Q: The target is the molybdopterin synthase sulfur carrier subunit from Pseudomonadota: MHLKIFFFAELRERMNREFIESEFQGVKNVRELQEKLEEKFEVLRGCFAESKLIKIAINHEYRSLDAELRDGDEVAFFPPVTGG

The starting nanobody, numbered sequentially, is: EVQLVESGGGLVQAGGSLRLSCAASGSSGYILIQRWYRQAPGKQRELVASIFASGTAEYVDSVKGRFTISRDNAENTLYLQMNSLKPEDTAVYYCWDWTLDYDVHTYWGQGTQVTVSS

Structure prediction before any mutation:
């Protein structure tokens, strides 16, 4: 499946780019996508750990790790908004 | 709330230029991505151009080299400079914001008509 994946805040800084666009096979949901991204990009290792509370959006709406992915989806990762 | 208002549309001859503006009011949160979309009669709304907070821009192939998306952060205004206009560029043009405060939000403008005569 073809995905466009956006990285914000610290994730963008680690990746040194706004997004990637790539083919992924055998990826059913966001959790599996995160695993593939950590395999492919060393700079992302540990970034999706549960304690990091990374937010997920699919097509500009918040979704969970169990959300199903479809061909052509725009997937975004960013840290939660922190209060002062 | 954010309110988006487009302006700058109109009737122009093929080969001409127009500059669209999208003014944002009531701004809150962090802008993630801004885009221009267009919808021609009888067609689906399509992406035209995107700009990230960084200033990085992307374009669909049909407008590359002719259109330029830009942002004036001081005025909270998004622009689309359209050069070398063609009749097939005739559409209603919409600006779109994707923002973050404690949640993500999307906002659409009401649209501005662009008509390119042959």
């Amino acid at each position: 499946m073809h995905l466009k994946i956006f990285f914000f805040a610290e994730l963008r800084e680690r990746m040194n780019r706004e997004f990637i666009e790539s083919e992924f096979q055998g990826v059913k949901n966001v959790r599996e996508l995160q695993e593939k991204l950590e395999e492919k990009f060393e700079v992302l290792r540990g970034c999706f750990a549960e304690s990091k509370l990374i937010k997920i959006a699919i097509n500009h709406e918040y979704r969970s790790l169990d959300a199903e992915l479809r061909d052509g989806d725009e997937v975004a990762f960013f840290p939660p908004v922190t209060g002062g | 709330e954010v309110q988006l208002v487009e302006s700058g549309g109109g009737l122009v001859q093929a080969g001409g230029s127009l500059r669209l503006s999208c003014a944002a009011s009531g701004s809150s949160g962090y802008i993630l991505i801004q885009r221009w979309y267009r919808q021609a009669p009888g067609k689906q709304r399509e992406l035209v151009a995107s700009i990230f907070a960084s200033g990085t821009a992307e374009y669909v192939d049909s407008v590359k080299g002719r259109f330029t998306i830009s942002r004036d952060n001081a005025e909270n205004t998004l622009y689309l400079q359209m050069n070398s206009l063609k009749p097939e560029d005739t559409a209603v043009y919409y600006c779109w914001d994707w923002t973050l405060d404690y949640d993500v939000h999307t906002y659409w403008g009401q649209g501005t008509q662009v008509t390119v005569s042959s």

A: Every structure and binding effect here is computed, not measured.

Q: Tell me if p.Phe52Val + p.Trp98Pro + p.Asp103Glu + p.Thr106Asp in the nanobody compromises binding.

A: Yes, predicted binding is severely compromised, and no reliable pose emerges. In the parent, the best design so far, CDR3 residue Trp98 lies against target Phe8, Ala57, His60 and Ala76 and hydrogen-bonds to the His60 backbone. Losing that broad ring is a plausible cause, though four substitutions arrive together.

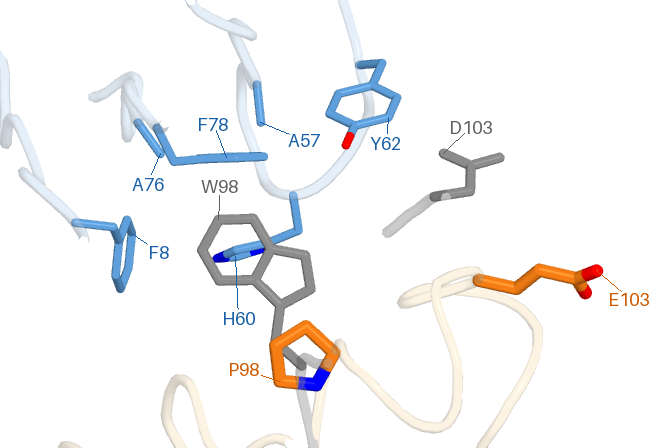
Substitutions p.Trp98Pro + p.Asp103Glu on the parent's pose, with old side chains gray, new ones orange and target residues, including Phe8, His60 and Tyr62, blue. Throughout, dashed lines are the polar contacts of just the one model drawn; the description keeps to bonds found in a majority of the models.

Q: Is p.Leu100Arg + p.Thr106Pro expected to increase affinity?

A: No; a large decrease is expected. The parent's Leu100 touches target Val81, while its Thr106 grazes target His60. Proline might distort CDR3, but without a dependable pose the cause stays open.

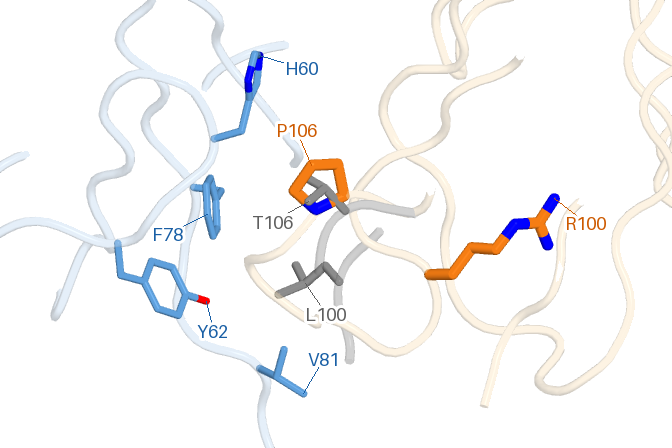
Substitutions p.Leu100Arg + p.Thr106Pro on the parent's pose, near target His60 and Val81.

Q: Is p.Arg35Tyr + p.Asp103Phe an upgrade?

A: No, a steep predicted downgrade, with no clear docking. The parent's Arg35, in CDR1, forms a salt bridge with target Glu74, and its Asp103 meets target Tyr62. Uncharged tyrosine cannot keep that bridge, which may contribute.

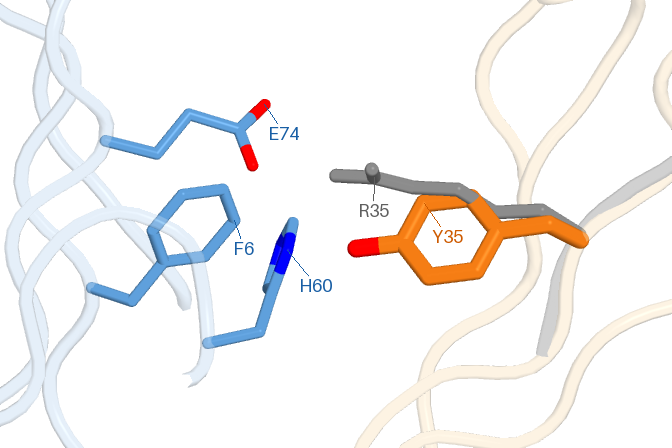
Substitution p.Arg35Tyr on the parent's pose, near target Phe6, His60 and Glu74.

Q: Tell me if p.Asp101Asn + p.Thr106Arg compromises binding.

A: Yes, modelled binding is compromised. In CDR3, Arg106 gains contact with target His60 and a salt bridge to target Glu61, while Asn101 gives up only a faint touch on target Val81. These contacts don't explain the decline.

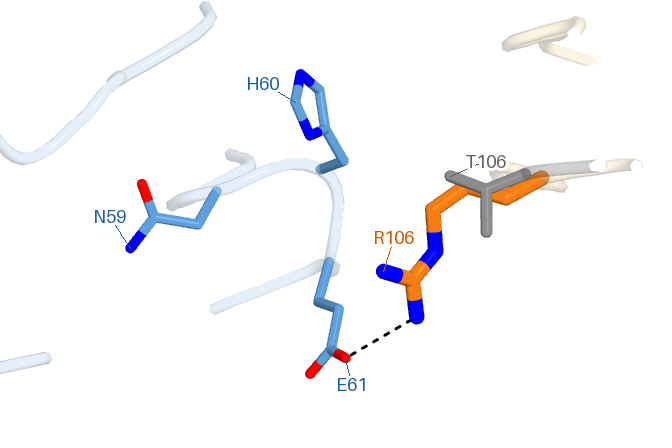
Substitution p.Thr106Arg beside target Asn59, His60 and Glu61.

Q: Is p.Phe52Trp + p.Asp103Ser expected to increase affinity?

A: No; little change is expected, so the parent stays. In CDR2, Trp52 covers target Phe6, Glu18 and Phe19 just as phenylalanine does, suggesting that the larger ring adds little. Binder Ser103 loosens the contact with target Tyr62, while binder Trp98 picks up target Phe6.

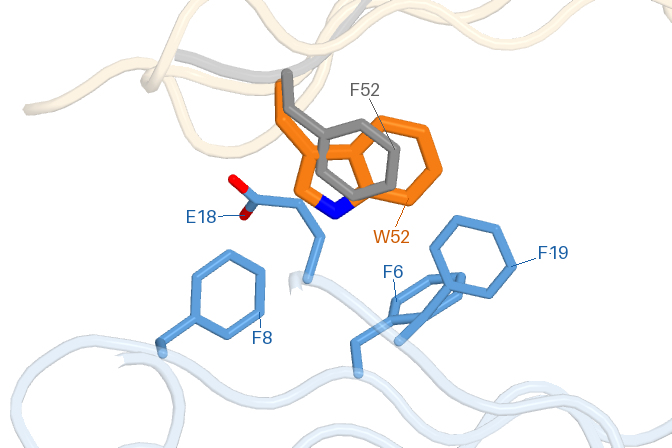
Substitution p.Phe52Trp beside target Phe6, Glu18 and Phe19.

Q: Is p.Arg35Asn + p.Asp101Val an upgrade?

A: No, a major downgrade is predicted, and the pose is uncertain. The parent's Asp101 only brushes target Val81, so the likelier cause is the short, neutral Asn35, which cannot form the salt bridge to target Glu74.

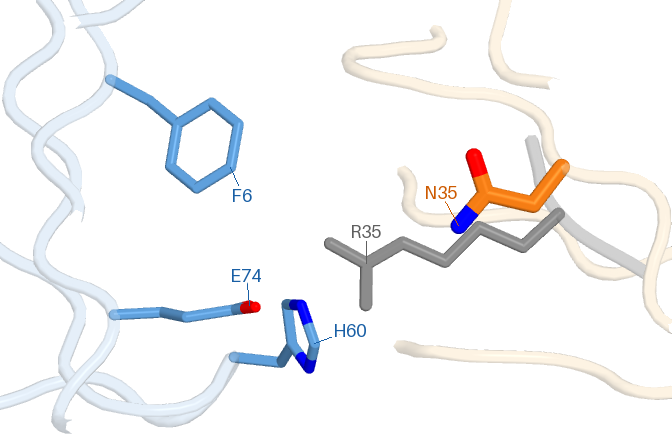
Substitution p.Arg35Asn with target Phe6, His60 and Glu74.

Q: Tell me if p.Phe52Leu + p.Val104Leu compromises binding.

A: It doesn't; it strengthens predicted binding, and this variant becomes the parent. Binder Leu52 keeps target Phe6 and Glu18 but lets go of Phe19. In CDR3, Leu104 retains target Glu61 and Tyr62 and also reaches Phe78. Its longer hydrophobic side chain may help, though neither substitution is tested alone.

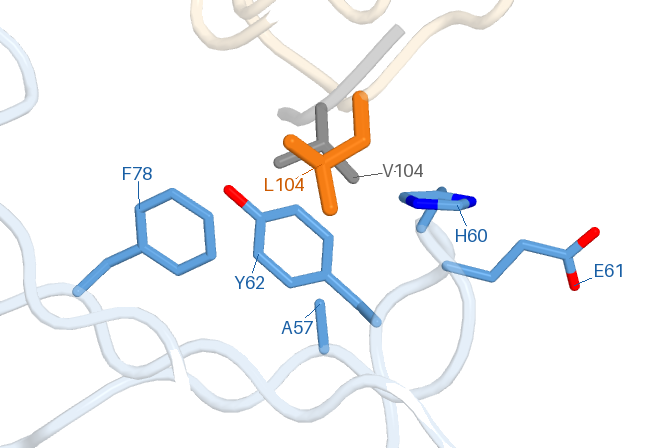
Substitution p.Val104Leu beside target Glu61, Tyr62 and Phe78.

Q: Is p.Leu32Asp + p.Leu104Val expected to increase affinity?

A: No; a sharp decrease is expected, with no trustworthy pose. The parent's Leu32, in CDR1, rests on target Phe8 and Phe78, an oily surface ill suited to a carboxylate. Since the starting nanobody docks with Val104, aspartate is the stronger suspect.

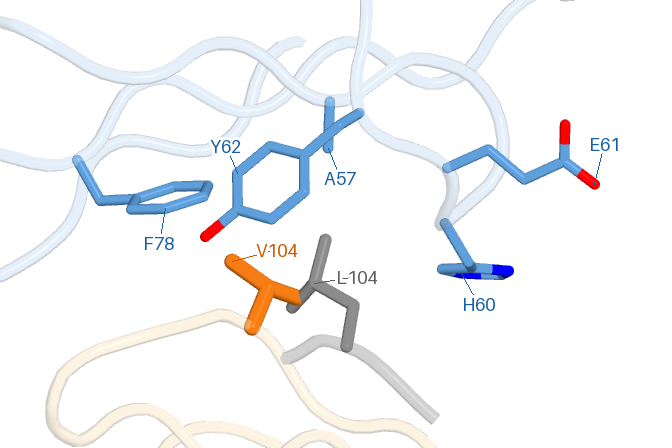
Substitution p.Leu104Val with target Glu61, Tyr62 and Phe78.

Q: Is p.Ser54Ala + p.Thr56Gln an upgrade?

A: No, a predicted downgrade. The parent's Ser54 and Thr56, in CDR2, both hydrogen-bond to target Glu18. The variant instead uses the backbone of its residues 53, 54 and 56, and its Gln56 also touches target Phe19. Losing both hydroxyls may cost something, but the contacts give no clear explanation.

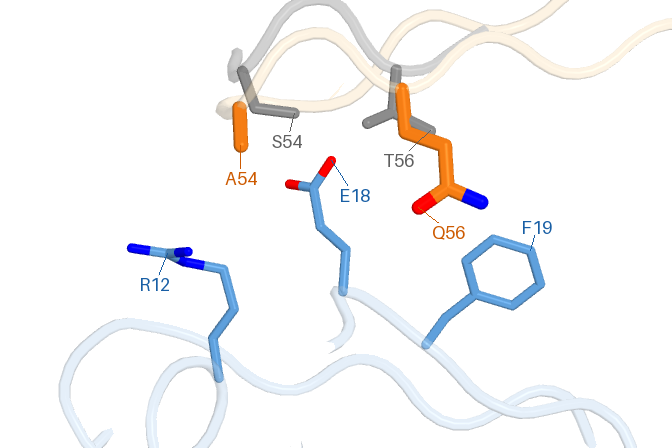
Substitutions p.Ser54Ala + p.Thr56Gln beside target Arg12, Glu18 and Phe19.

Q: Tell me if p.Tyr30Asp + p.Leu100Arg compromises binding.

A: It doesn't; computed binding improves, and both substitutions carry forward. The parent's Leu100 only skims target Tyr62 and Thr82, whereas Arg100 hydrogen-bonds to target Tyr62 and lies against Phe78, plausibly suiting a long side chain with a polar tip. Binder Asp103 loses its contact with that tyrosine. Binder position 30 has no stable contact before or after, though it may still contribute. In hindsight, proline looks the likelier problem in p.Leu100Arg + p.Thr106Pro.

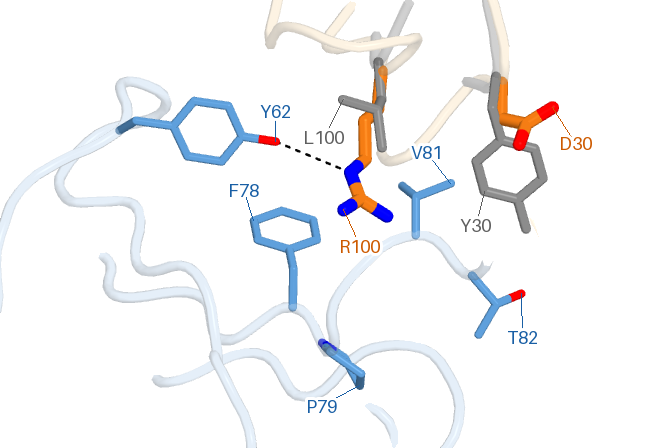
Substitutions p.Tyr30Asp + p.Leu100Arg with target Tyr62, Phe78 and Thr82.

Q: Is p.Leu32Asp + p.Arg35Tyr + p.Arg100Lys + p.Tyr102Arg expected to increase affinity?

A: No; a large drop is expected, and the binder has no convincing placement. The variant puts charge where the parent meets target Phe8 and Phe78, removes the partner of target Glu74, and alters two neighbours of target Tyr62. The first two changes echo earlier losses, but blame cannot be apportioned.

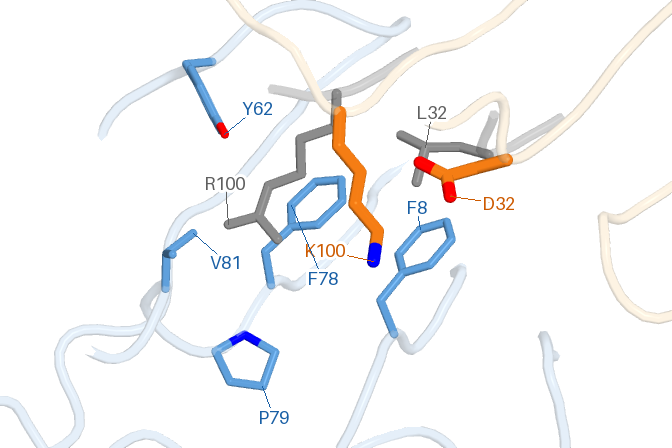
Substitutions p.Leu32Asp + p.Arg100Lys on the parent's pose, near target Phe8, Tyr62 and Phe78.

Q: Is p.Ala53Val + p.Ser54Gly + p.Ala57Thr + p.Tyr102Gly an upgrade?

A: Yes, a predicted upgrade, and the new parent. Binder Val53 reaches target Phe8, where alanine has no lasting contact. Binder Gly54 trades serine's hydrogen bond to target Glu18 for a backbone one, joined by the backbones of binder Gly55 and Thr56. Glycine may let the loop settle around that carboxylate, although no substitution is isolated. Binder position 57 still lacks a steady contact, position 102 still grazes target Tyr62, and binder Leu104 loses target Phe78.

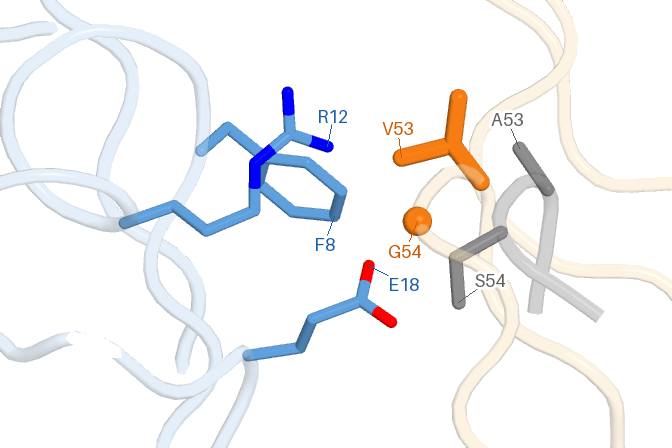
Substitutions p.Ala53Val + p.Ser54Gly beside target Phe8, Arg12 and Glu18.

Q: Tell me if p.Glu58Met + p.Trp98Leu compromises binding.

A: Yes, predicted binding suffers greatly, and the pose shifts. The parent's Glu58, in CDR2, forms a salt bridge with target Lys4 and touches Phe19, despite sitting near the target's like-charged Glu21; methionine keeps neither contact. Binder Leu98 leaves tryptophan's patch around target Phe8 and His60 for target Arg14, and binder Thr56 and Leu104 also lose contacts. Either substitution could be removing an anchor.

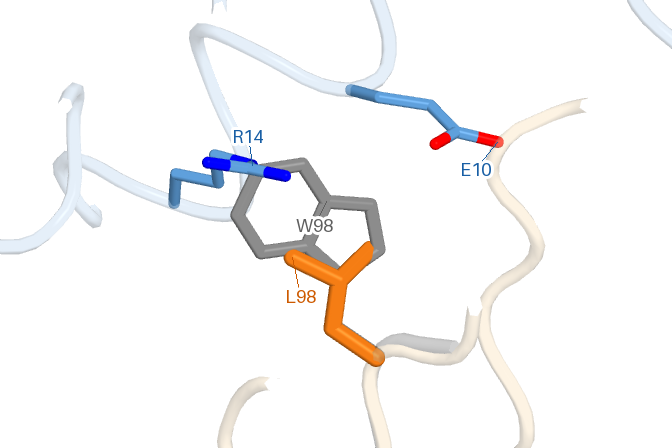
Substitution p.Trp98Leu near target Glu10 and Arg14, with the parent laid onto the variant's pose.

Q: Is p.Arg35Pro + p.Leu104Pro expected to increase affinity?

A: No; a steep decrease is expected, without a credible pose. The parent's Arg35 pairs with target Glu74, and its Leu104 leans on target Glu61 and Tyr62. Proline offers neither the charge nor the reach, and may also strain the backbone.

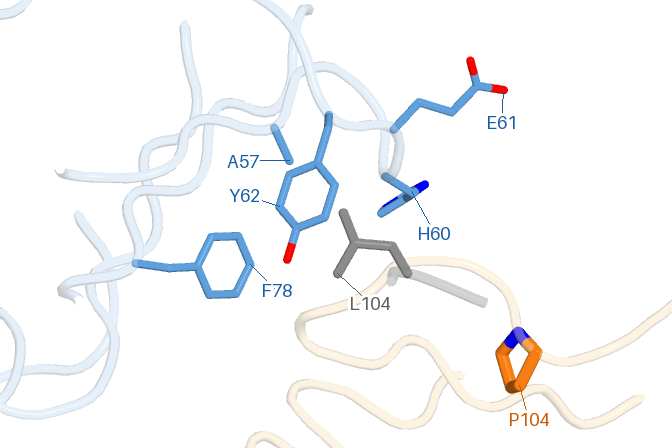
Substitution p.Leu104Pro on the parent's pose, near target Glu61, Tyr62 and Phe78.

Q: Is p.Arg35Thr + p.Trp96Leu + p.Trp98Ile + p.Leu104Phe an upgrade?

A: No, a severe computed downgrade, with the docking unresolved. The binder loses its partner for target Glu74 and both tryptophans that meet target His60, while a bulkier ring replaces the leucine beside target Tyr62. With so much removed, this says little about binder Phe104 itself.

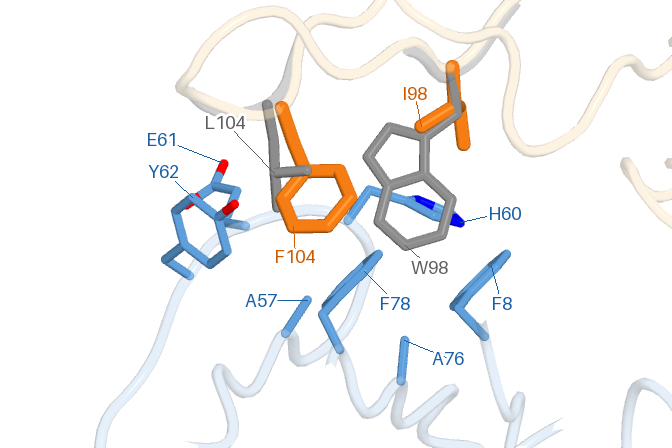
Substitutions p.Trp98Ile + p.Leu104Phe on the parent's pose, near target Phe8, His60 and Tyr62.

Q: Tell me if p.Leu52Thr + p.Gly102Ser compromises binding.

A: Yes, modelled binding weakens. Binder Thr52 hydrogen-bonds to target Glu18 and touches Phe19 but leaves Phe6, while binder Gly55 and Thr56 each lose a contact with that glutamate. Binder Ser102 merely brushes target Lys55 and Tyr62, and binder Leu104 regains target Phe78. Since phenylalanine, tryptophan and leucine at 52 all reach target Phe6, threonine may be too small or polar.

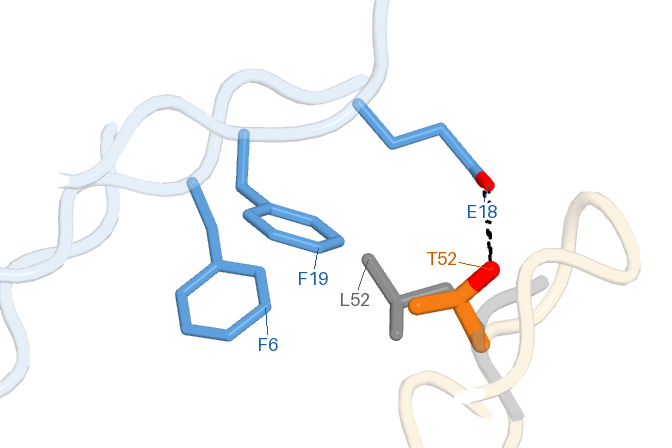
Substitution p.Leu52Thr beside target Phe6, Glu18 and Phe19.

Q: Is p.Gly54Tyr + p.Arg100Val expected to increase affinity?

A: No; a decrease is expected. Binder Tyr54 keeps the backbone bond to target Glu18 and adds packing there and on target Arg12. Binder Val100, however, loses arginine's contact with target Phe78 and scarcely reaches Tyr62. Either its shorter reach or the loss of glycine's flexibility could be responsible.

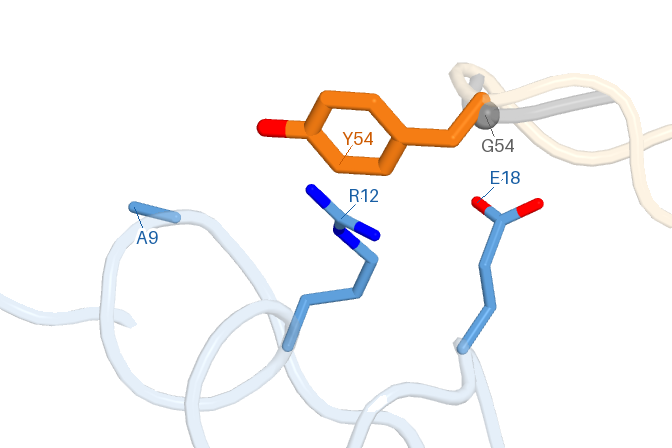
Substitution p.Gly54Tyr beside target Ala9, Arg12 and Glu18.

Q: Which design is best overall?

A: The one carrying p.Tyr30Asp + p.Phe52Leu + p.Ala53Val + p.Ser54Gly + p.Ala57Thr + p.Leu100Arg + p.Tyr102Gly + p.Val104Leu. It has a confidently modelled interface and is predicted to bind far better than the start: EVQLVESGGGLVQAGGSLRLSCAASGSSGDILIQRWYRQAPGKQRELVASILVGGTTEYVDSVKGRFTISRDNAENTLYLQMNSLKPEDTAVYYCWDWTRDGDLHTYWGQGTQVTVSS

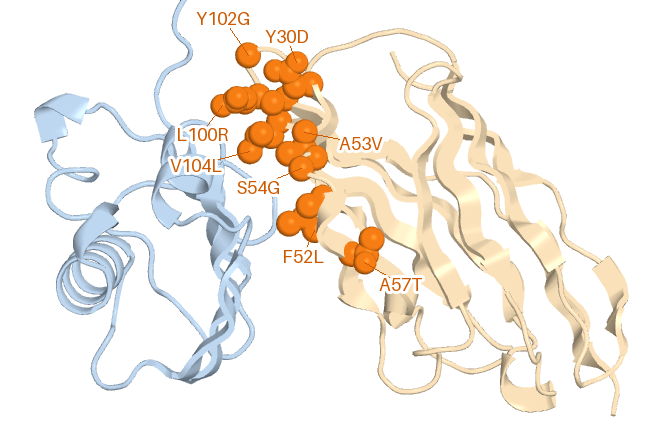
The final complex, with the target pale blue, the binder pale orange and side chains that differ from the start as orange spheres.

Q: What does this target want from a binder?

A: The predictions favor hydrophobic cover for target Phe6, Phe8 and Phe78, supplied by binder Leu32, Ile33, Leu52, Val53 and Trp98. Alongside, they favor binder Trp96 against target His60, Leu104 against target Glu61 and Tyr62, and a long Arg100 reaching target Phe78. The target's charged residues get matching partners: binder Arg35 for Glu74, binder Glu58 for Lys4, and the backbone of binder Gly54, Gly55 and Thr56 for Glu18.

They disfavor variants that replace binder Arg35 or Trp98, put aspartate at 32, shrink 52 to valine or threonine, or bring proline into CDR3, and extra contacts do not guarantee a gain. Because every variant combines substitutions, each preference at a single position remains an inference.